Redesigning an antibody against a FecR/PupR family regulator

The target is a FecR/PupR family sigma factor regulator from an unclassified Pseudomonas.

Target sequence: MNSQPSPPTFERDQQALDWWTRLRSDDVTAHERNTFELWRLDPLNTNVYKKCRDALALARTARSFAQNPHVC

Starting antibody Fv, with VH and VL each numbered sequentially: VH: QVHLVQSGSELKKPGASVKVSCKASGYSLTDTFIKWVRQAPGQGLEWMGWINAETGKPAYAQGFTGRFVFSLDTSVDTAFLEISSLKTEDTGIYYCATSELVKDEEDGEWVLVMAVWGRGTLVTVSS VL: QSVLTQPPSASGTPGQSVNISCSGSSSNILSNDVYWYQQLPGTAPKLLIYRNNERYSGVPDRFSGSKSDTSASLAISGLRSEDEADYYCATWDTSLRAWLFGGGTKLTVL

Backbone model:
Amino acid sequence: MNSQPSPPTFERDQQALDWWTRLRSDDVTAHERNTFELWRLDPLNTNVYKKCRDALALARTARSFAQNPHVC
Amino acid sequence: QVHLVQSGSELKKPGASVKVSCKASGYSLTDTFIKWVRQAPGQGLEWMGWINAETGKPAYAQGFTGRFVFSLDTSVDTAFLEISSLKTEDTGIYYCATSELVKDEEDGEWVLVMAVWGRGTLVTVSS
Amino acid sequence: QSVLTQPPSASGTPGQSVNISCSGSSSNILSNDVYWYQQLPGTAPKLLIYRNNERYSGVPDRFSGSKSDTSASLAISGLRSEDEADYYCATWDTSLRAWLFGGGTKLTVL
Repeated sequence: MNSQPSPPTFERDQQALDWWTRLRSDDVTAHERNTFELWRLDPLNTNVYKKCRDALALARTARSFAQNPHVC
Repeated sequence: QVHLVQSGSELKKPGASVKVSCKASGYSLTDTFIKWVRQAPGQGLEWMGWINAETGKPAYAQGFTGRFVFSLDTSVDTAFLEISSLKTEDTGIYYCATSELVKDEEDGEWVLVMAVWGRGTLVTVSS
Repeated sequence: QSVLTQPPSASGTPGQSVNISCSGSSSNILSNDVYWYQQLPGTAPKLLIYRNNERYSGVPDRFSGSKSDTSASLAISGLRSEDEADYYCATWDTSLRAWLFGGGTKLTVL
């Protein structure tokens, strides 16, 4: 039986930051956005992306958070 | 821009079946979700579920896991809602809807917003 | 009843402002973006507001949205007779894994 554990917290934070960055590019496609939506069906991913988005909105005034995936 | 064209009104007796169509034009269905929304007469909007147009896999909201079936024919860019064993309480307008990719002007994120709706199909179930 | 709670009705006179509330929970409004729809009589819903406070293309700036904690609000200023419609909030619920609509608010412009 195959089982796949949830990603460690650092990997989930990095995935959220990667998505945050990707979704702000000028060449994002509907397919990629839908892939992100499927990723967010996991409540842990929903929560981490919300935290990442909120933290990075604050970081625009502080400039210290955008390069640290643990901020997410 | 995607347009959704729905089939015409249906008058059915209890126990019959109905199949409502929702044809997309302007873009391919293969990169989107088709969502289904019911509205009983004089009532609010009720989300029924969606079908992933890329994979053909449906998901049903609670209360819609029985007599309701979503399907696709991608060769003609058409989604379908089939309701079996119709009851008088199935009377209502059935909308299909899909999302549009838009850029949030404030933070730059491309998001999907459910802005494209069919005009609805009235299904009347009466003895 | 609806998981997202709206007052069943609201009213105002032309030129006034009205707010329509939408109450939810930590699994929906707190965690996810809120959308607002206008449904004119006999027509399909039309998107007004996405991501809590962003106006959809072509929506007049007298429509605005806000969100605080587990509640959201649609504000309509400078009321016009054509604003008489049903208004629905909507959001995703992560516990139910479902899209939710509020019960709807019928706005009457007197």

Every structure and outcome described here comes from a model's prediction, and none has been measured in an experiment.

In the starting design, our first baseline, VH E54 hydrogen-bonds to target H31 and VH V111 rests against target R33. Are VH E54->L and V111->D together a gain in affinity? No, predicted affinity falls sharply, and the mutant cannot be placed reliably on the target. Leucine cannot keep the hydrogen bond, and aspartate puts a charge at a nonpolar contact, so either could be responsible.

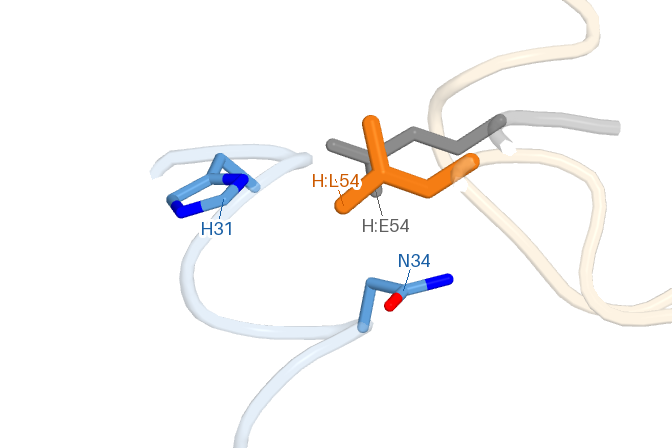
VH E54->L near target H31 and N34, with the old side chain in gray, the new one in orange and target residues in blue. Throughout, dashed lines are the polar contacts of just the one model drawn; the text follows the consensus of the predictions, so the two can differ.

VH G108, in CDR-H3, grazes target L23 and R24. Does G108->I raise, lower or preserve binding? It greatly lowers predicted binding, leaving no dependable pose. The loop may need glycine's backbone freedom here, or lack room for a branched side chain.

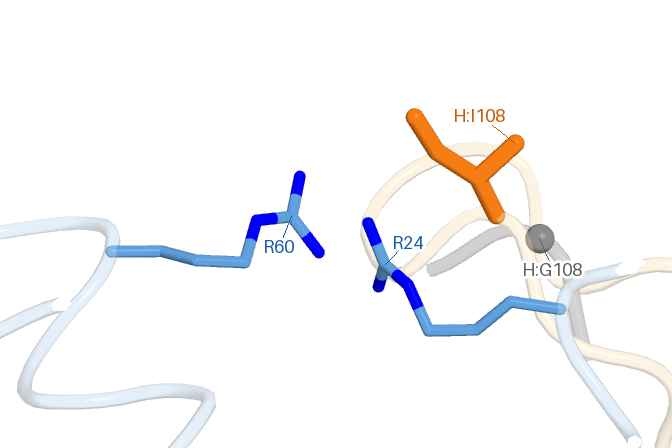
VH G108->I with target R24 and R60.

VH N52, in CDR-H2, lies just within reach of target L38. After N52->T, does the antibody bind more or less avidly? Apparently neither: computed binding is about the same, so the baseline stays. Threonine makes no lasting contact, which suggests that the original one contributes little.

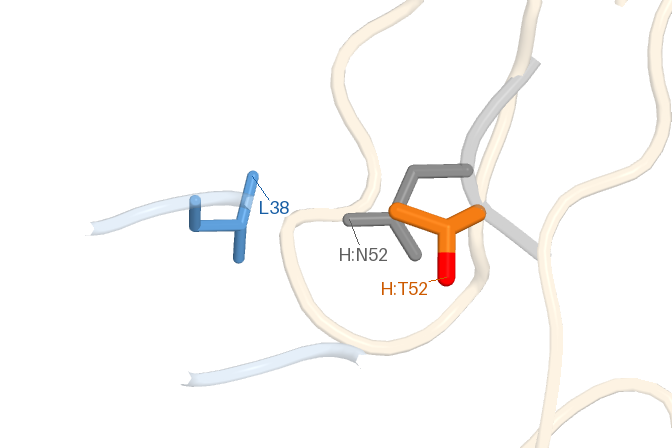
VH N52->T beside target L38.

VL L30 brushes target K50, while VL W92 leans on target L41. Do VL L30->G and W92->L bring a gain in affinity? Yes, predicted affinity improves, and this mutant becomes the baseline. Both smaller residues keep those contacts, and VL N32 gains a hydrogen bond to target R40. Removing bulk may let the VL loops settle better, though neither substitution can be credited alone.

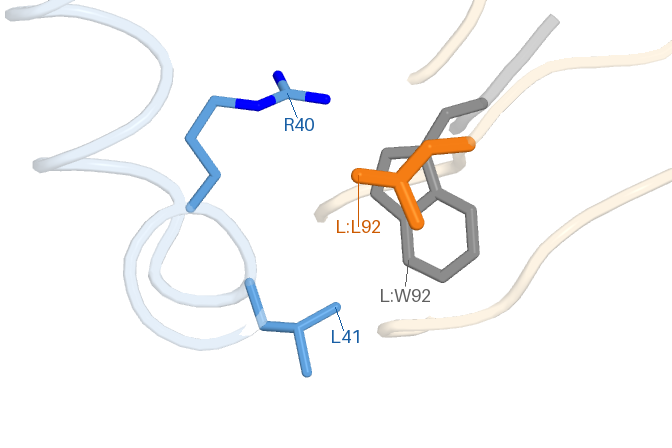
VL W92->L with target R40 and L41.

VH E109 lies against target L23, R24 and Y49, forming salt bridges to R24 and R33 and a hydrogen bond to Y49. VL T94 sits on target P43 and T46. Do VH E109->I and VL T94->D raise, lower or preserve binding? They lower it steeply in the model.

VH I109 keeps only the packing against target L23 and R24, while VL D94 pairs with target K50. Also lost are the VH D107 backbone bond to target R24, the VL N32 bond to target R40 and the VL D33 salt bridge to target R53. Taking an acid away from the arginines is a plausible cause, but the VL substitution may contribute.

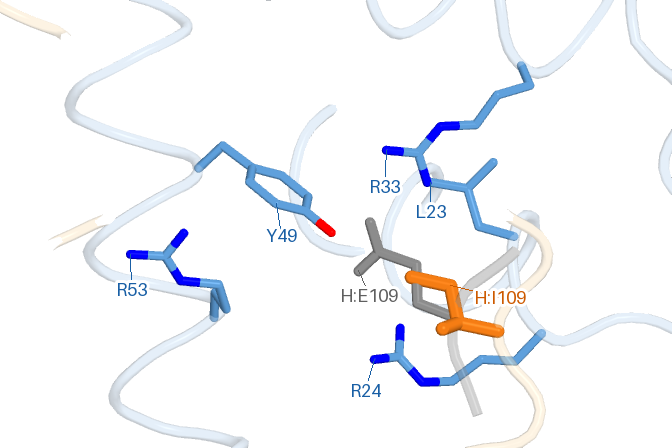
VH E109->I among target L23, R24, R33, Y49 and R53.

Back in the baseline, VL T94 in CDR-L3 touches target P43 and T46. After T94->S, is binding more or less avid? Predicted binding looks unchanged, and threonine stays. Serine keeps only the contact with target P43, so threonine's extra methyl group seems dispensable.

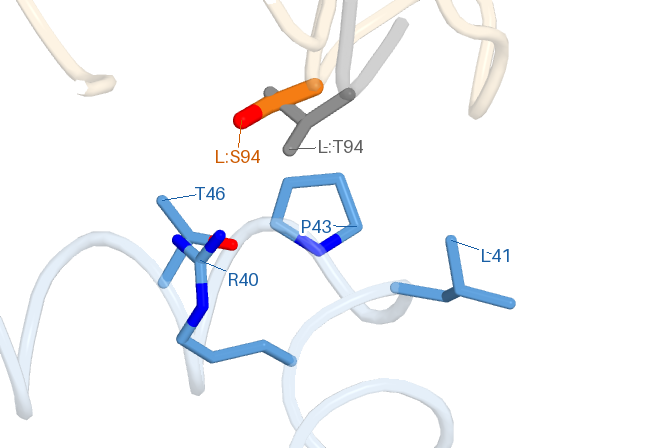
VL T94->S with target R40, L41, P43 and T46.

VL G30, in CDR-L1, makes glancing contact with target K50. Is G30->A a gain-of-affinity substitution? No, computed affinity is essentially unchanged, and glycine is retained. Alanine touches that lysine just as lightly, apparently adding neither useful packing nor strain.

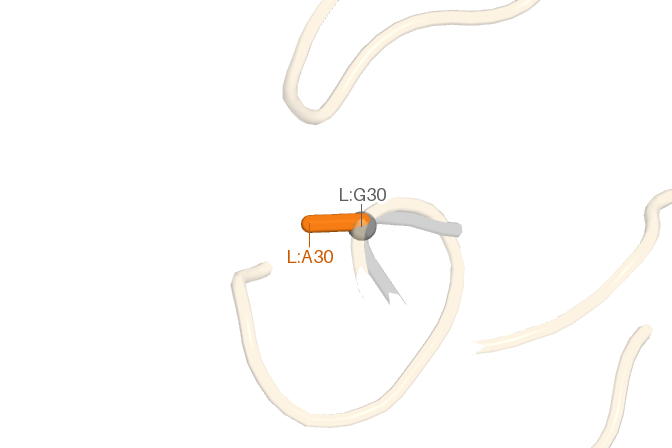
VL G30->A, with no target residue close enough to be drawn.

VH W110 hydrogen-bonds to the target backbone at L23 and S25, covers target V28, and uses its own backbone to bond to target R33. Its neighbor VH V111 also touches that arginine. Do W110->K and V111->W raise, lower or preserve binding? Predicted binding drops drastically, and no reliable pose emerges. Lysine probably cannot replace the broad aromatic ring, and tryptophan may crowd valine's place, but the effects cannot be separated.

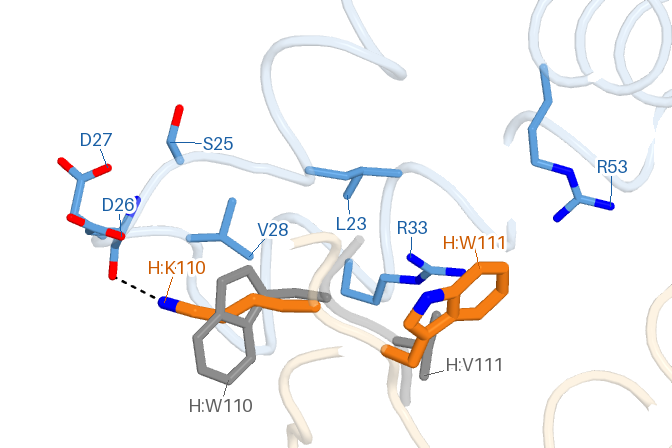
VH W110->K and V111->W with target L23, S25, D26, D27, V28, R33 and R53.

VH V111 offers target R33 a compact nonpolar surface. After V111->Q alone, does the antibody bind more or less avidly? Less avidly, the model predicts. Glutamine hardly meets the arginine, and a new salt bridge from VH E109 to target R53 does not compensate. Valine's short, branched shape probably suits this spot, which would also fit the earlier mutants carrying aspartate or tryptophan.

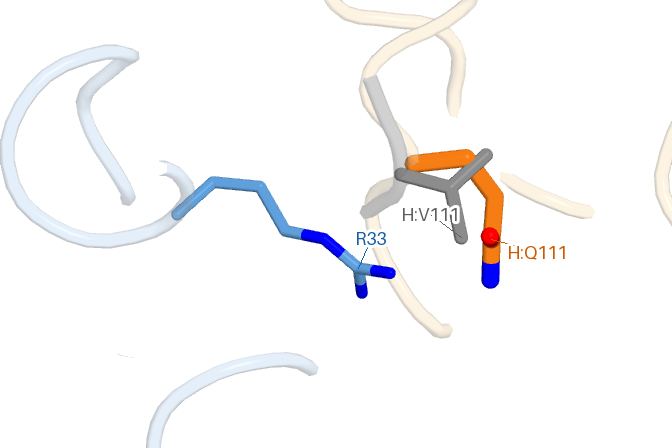
VH V111->Q beside target R33.

VH E109 bridges target R24 and R33 and hydrogen-bonds to target Y49. Is E109->D, which keeps the charge, a gain-of-affinity substitution? No, it greatly reduces predicted affinity. Aspartate still touches target L23 and R24 and pairs with R33, but loses the R24 salt bridge and the Y49 contacts. Elsewhere, VH E106 gains a backbone hydrogen bond to target R60, and VL R51 comes near the similarly charged target R33. Aspartate is one methylene shorter, so the position appears to need reach as well as charge.

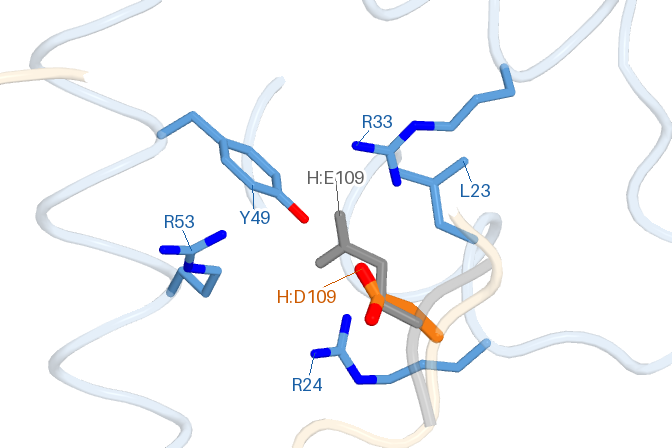
VH E109->D among target L23, R24, R33, Y49 and R53.

VL N32 hydrogen-bonds to target R40. Does N32->S raise, lower or preserve binding? It lowers modelled binding. Serine gives up that bond and only skims target T46, although VH E106 again gains a backbone bond to target R60. Serine is probably too short to stand in for asparagine's amide.

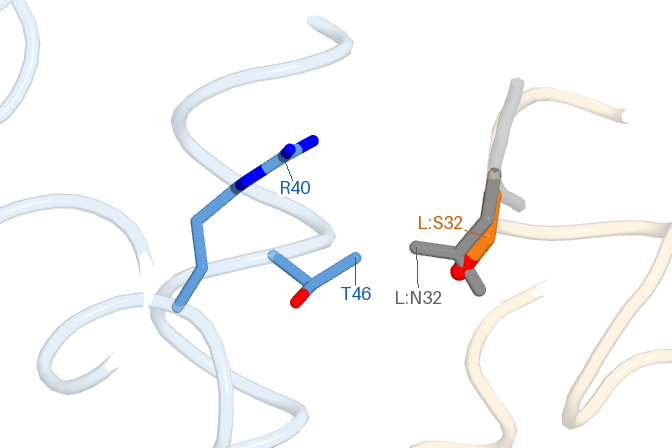
VL N32->S with target R40 and T46.

VH L112 lies against target R33 and N34, on a helix. After L112->F, does the antibody bind more or less avidly? More avidly, according to the prediction, and the mutant becomes the baseline. Phenylalanine keeps both contacts and extends to target A30 and E37. Its flat ring likely helps by covering successive turns along one face of the helix.

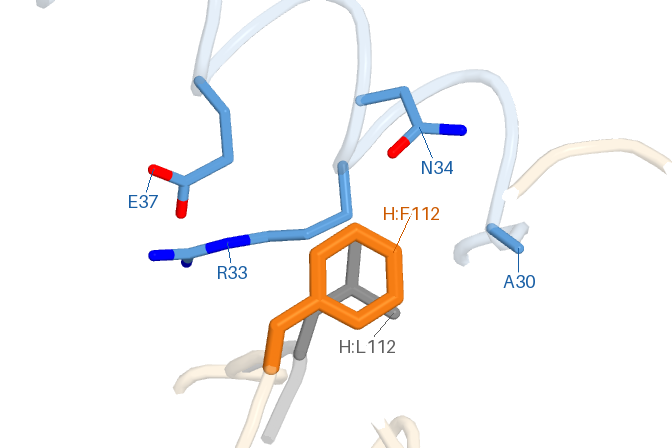
VH L112->F with target A30, R33, N34 and E37.

VH D107 holds target R24 through a salt bridge and a backbone hydrogen bond, while VL A98 has no consistent target contact. Do VH D107->E and VL A98->G bring a gain in affinity? Yes, predicted affinity improves, and both join the baseline. Glutamate keeps the bonds to target R24 and adds a salt bridge and packing with target R53. VL L92 also gains contact with target R40. The acid's longer reach is an appealing explanation, though the glycine could help by adjusting CDR-L3.

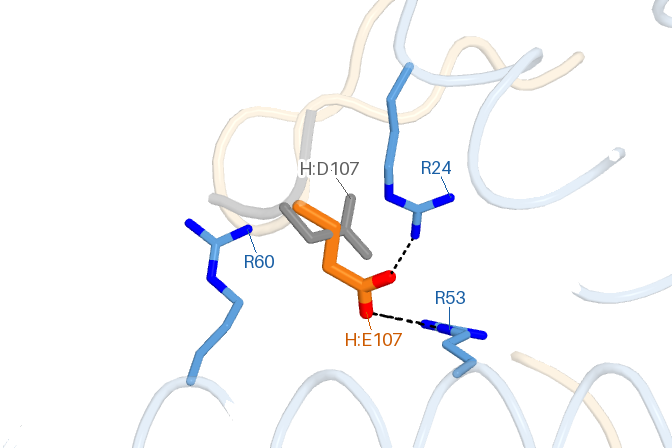
VH D107->E with target R24, R53 and R60.

In this baseline, VH D31 only brushes target A30, and VH A53 has no regular partner on the target. Do D31->G and A53->T raise, lower or preserve binding? They lower computed binding severely. Glycine lightly touches target A30, H31 and N34, and threonine finds no partner. VH W50 gains contact with target L41, while VL L92 loses target R40. These modest shifts do not explain so large a drop.

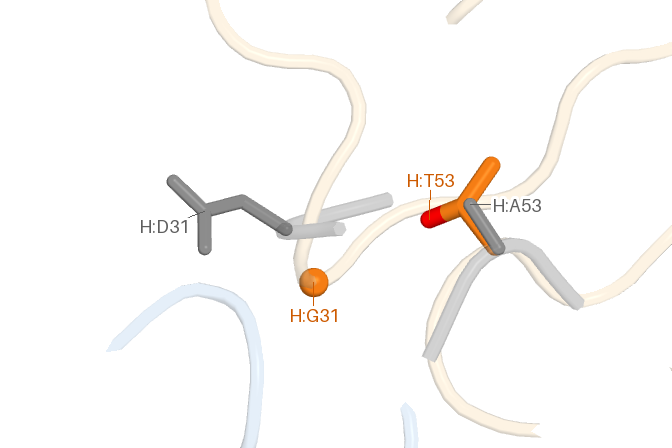
VH D31->G and A53->T, with no target residue near enough to be drawn.

VL E54, in CDR-L2, makes no persistent contact with the target. After VL E54->R, is binding more or less avid? Less avid, the model suggests. Arginine makes no such contact either. VH D31 gains a backbone bond to target N34, but packing is lost between VH E107 and target R53, VH F112 and target E37, and VL L92 and target R40. VL R51 also nears target R33. Reversing the charge may be unfavorable near such an arginine-rich surface, even at a distance.

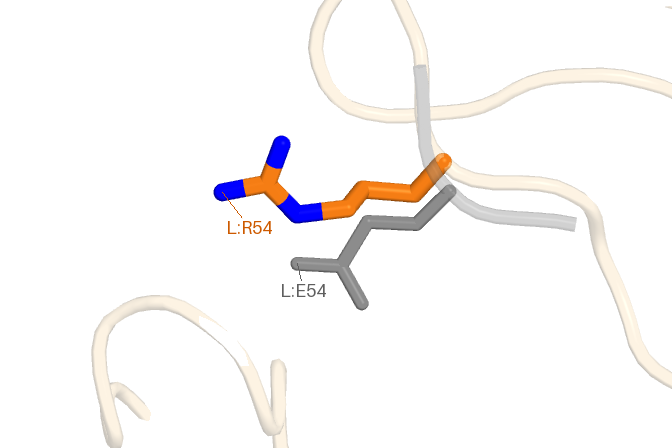
VL E54->R, with no target residue within drawing range.

VH D31, in CDR-H1, has only its faint contact with target A30. Is D31->G on its own a gain-of-affinity substitution? No, predicted affinity falls sharply, even without VH A53->T. Glycine holds no stable contact, and once more VH W50 gains target L41 as VL L92 loses target R40. The contacts leave the size of the loss unexplained; perhaps glycine loosens the loop, or the negative charge matters.

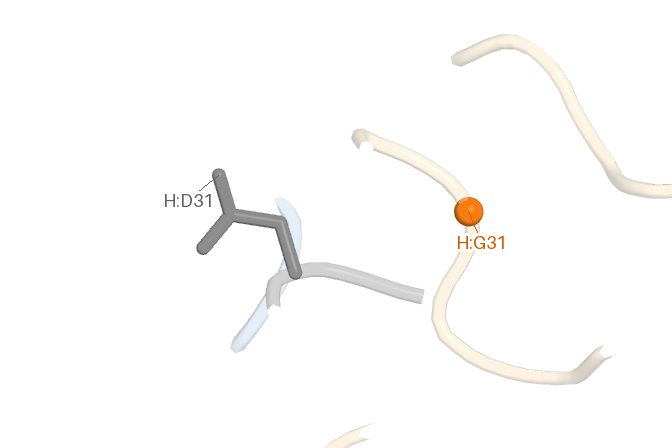
VH D31->G, with the old binder laid onto the new pose and no target residue close enough to be drawn.

The best design overall carries VH D107->E and L112->F with VL L30->G, W92->L and A98->G. It is predicted to bind far better than the starting antibody, and its interface is modelled with confidence.

Final sequence: VH: QVHLVQSGSELKKPGASVKVSCKASGYSLTDTFIKWVRQAPGQGLEWMGWINAETGKPAYAQGFTGRFVFSLDTSVDTAFLEISSLKTEDTGIYYCATSELVKDEEEGEWVFVMAVWGRGTLVTVSS VL: QSVLTQPPSASGTPGQSVNISCSGSSSNIGSNDVYWYQQLPGTAPKLLIYRNNERYSGVPDRFSGSKSDTSASLAISGLRSEDEADYYCATLDTSLRGWLFGGGTKLTVL

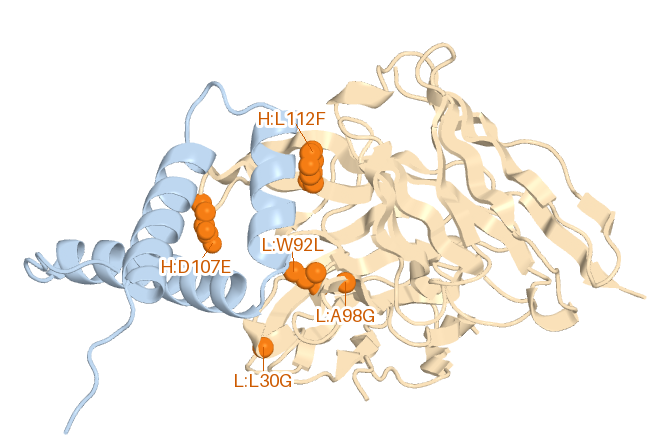
The whole final complex, with the target in pale blue, the binder in pale orange and side chains that differ from the start as orange spheres.

The predictions favor a binder that meets this target's arginines with long acidic side chains from CDR-H3. Glutamate at VH 109 spans target R24 and R33, and glutamate at VH 107 spans target R24 and R53. Around them, the favored loop has glycine at VH 108, tryptophan at VH 110 against the target backbone, compact valine at VH 111 and an aromatic ring at VH 112 along the helix. VH K103 and VH E54 add polar contacts to target D26 and H31.

In VL, the predictions favor asparagine at 32 for target R40, while D33 pairs with target R53. Smaller residues at VL 30 and 92 help as a pair, and VL 94 accepts threonine or serine. The changes to avoid are shortening or neutralizing VH E109, adding bulk at VH 108, making VH 111 polar, putting glycine at VH 31 and reversing the charge at VL 54. Those last two show that a residue can matter to predicted binding while making little or no contact with the target.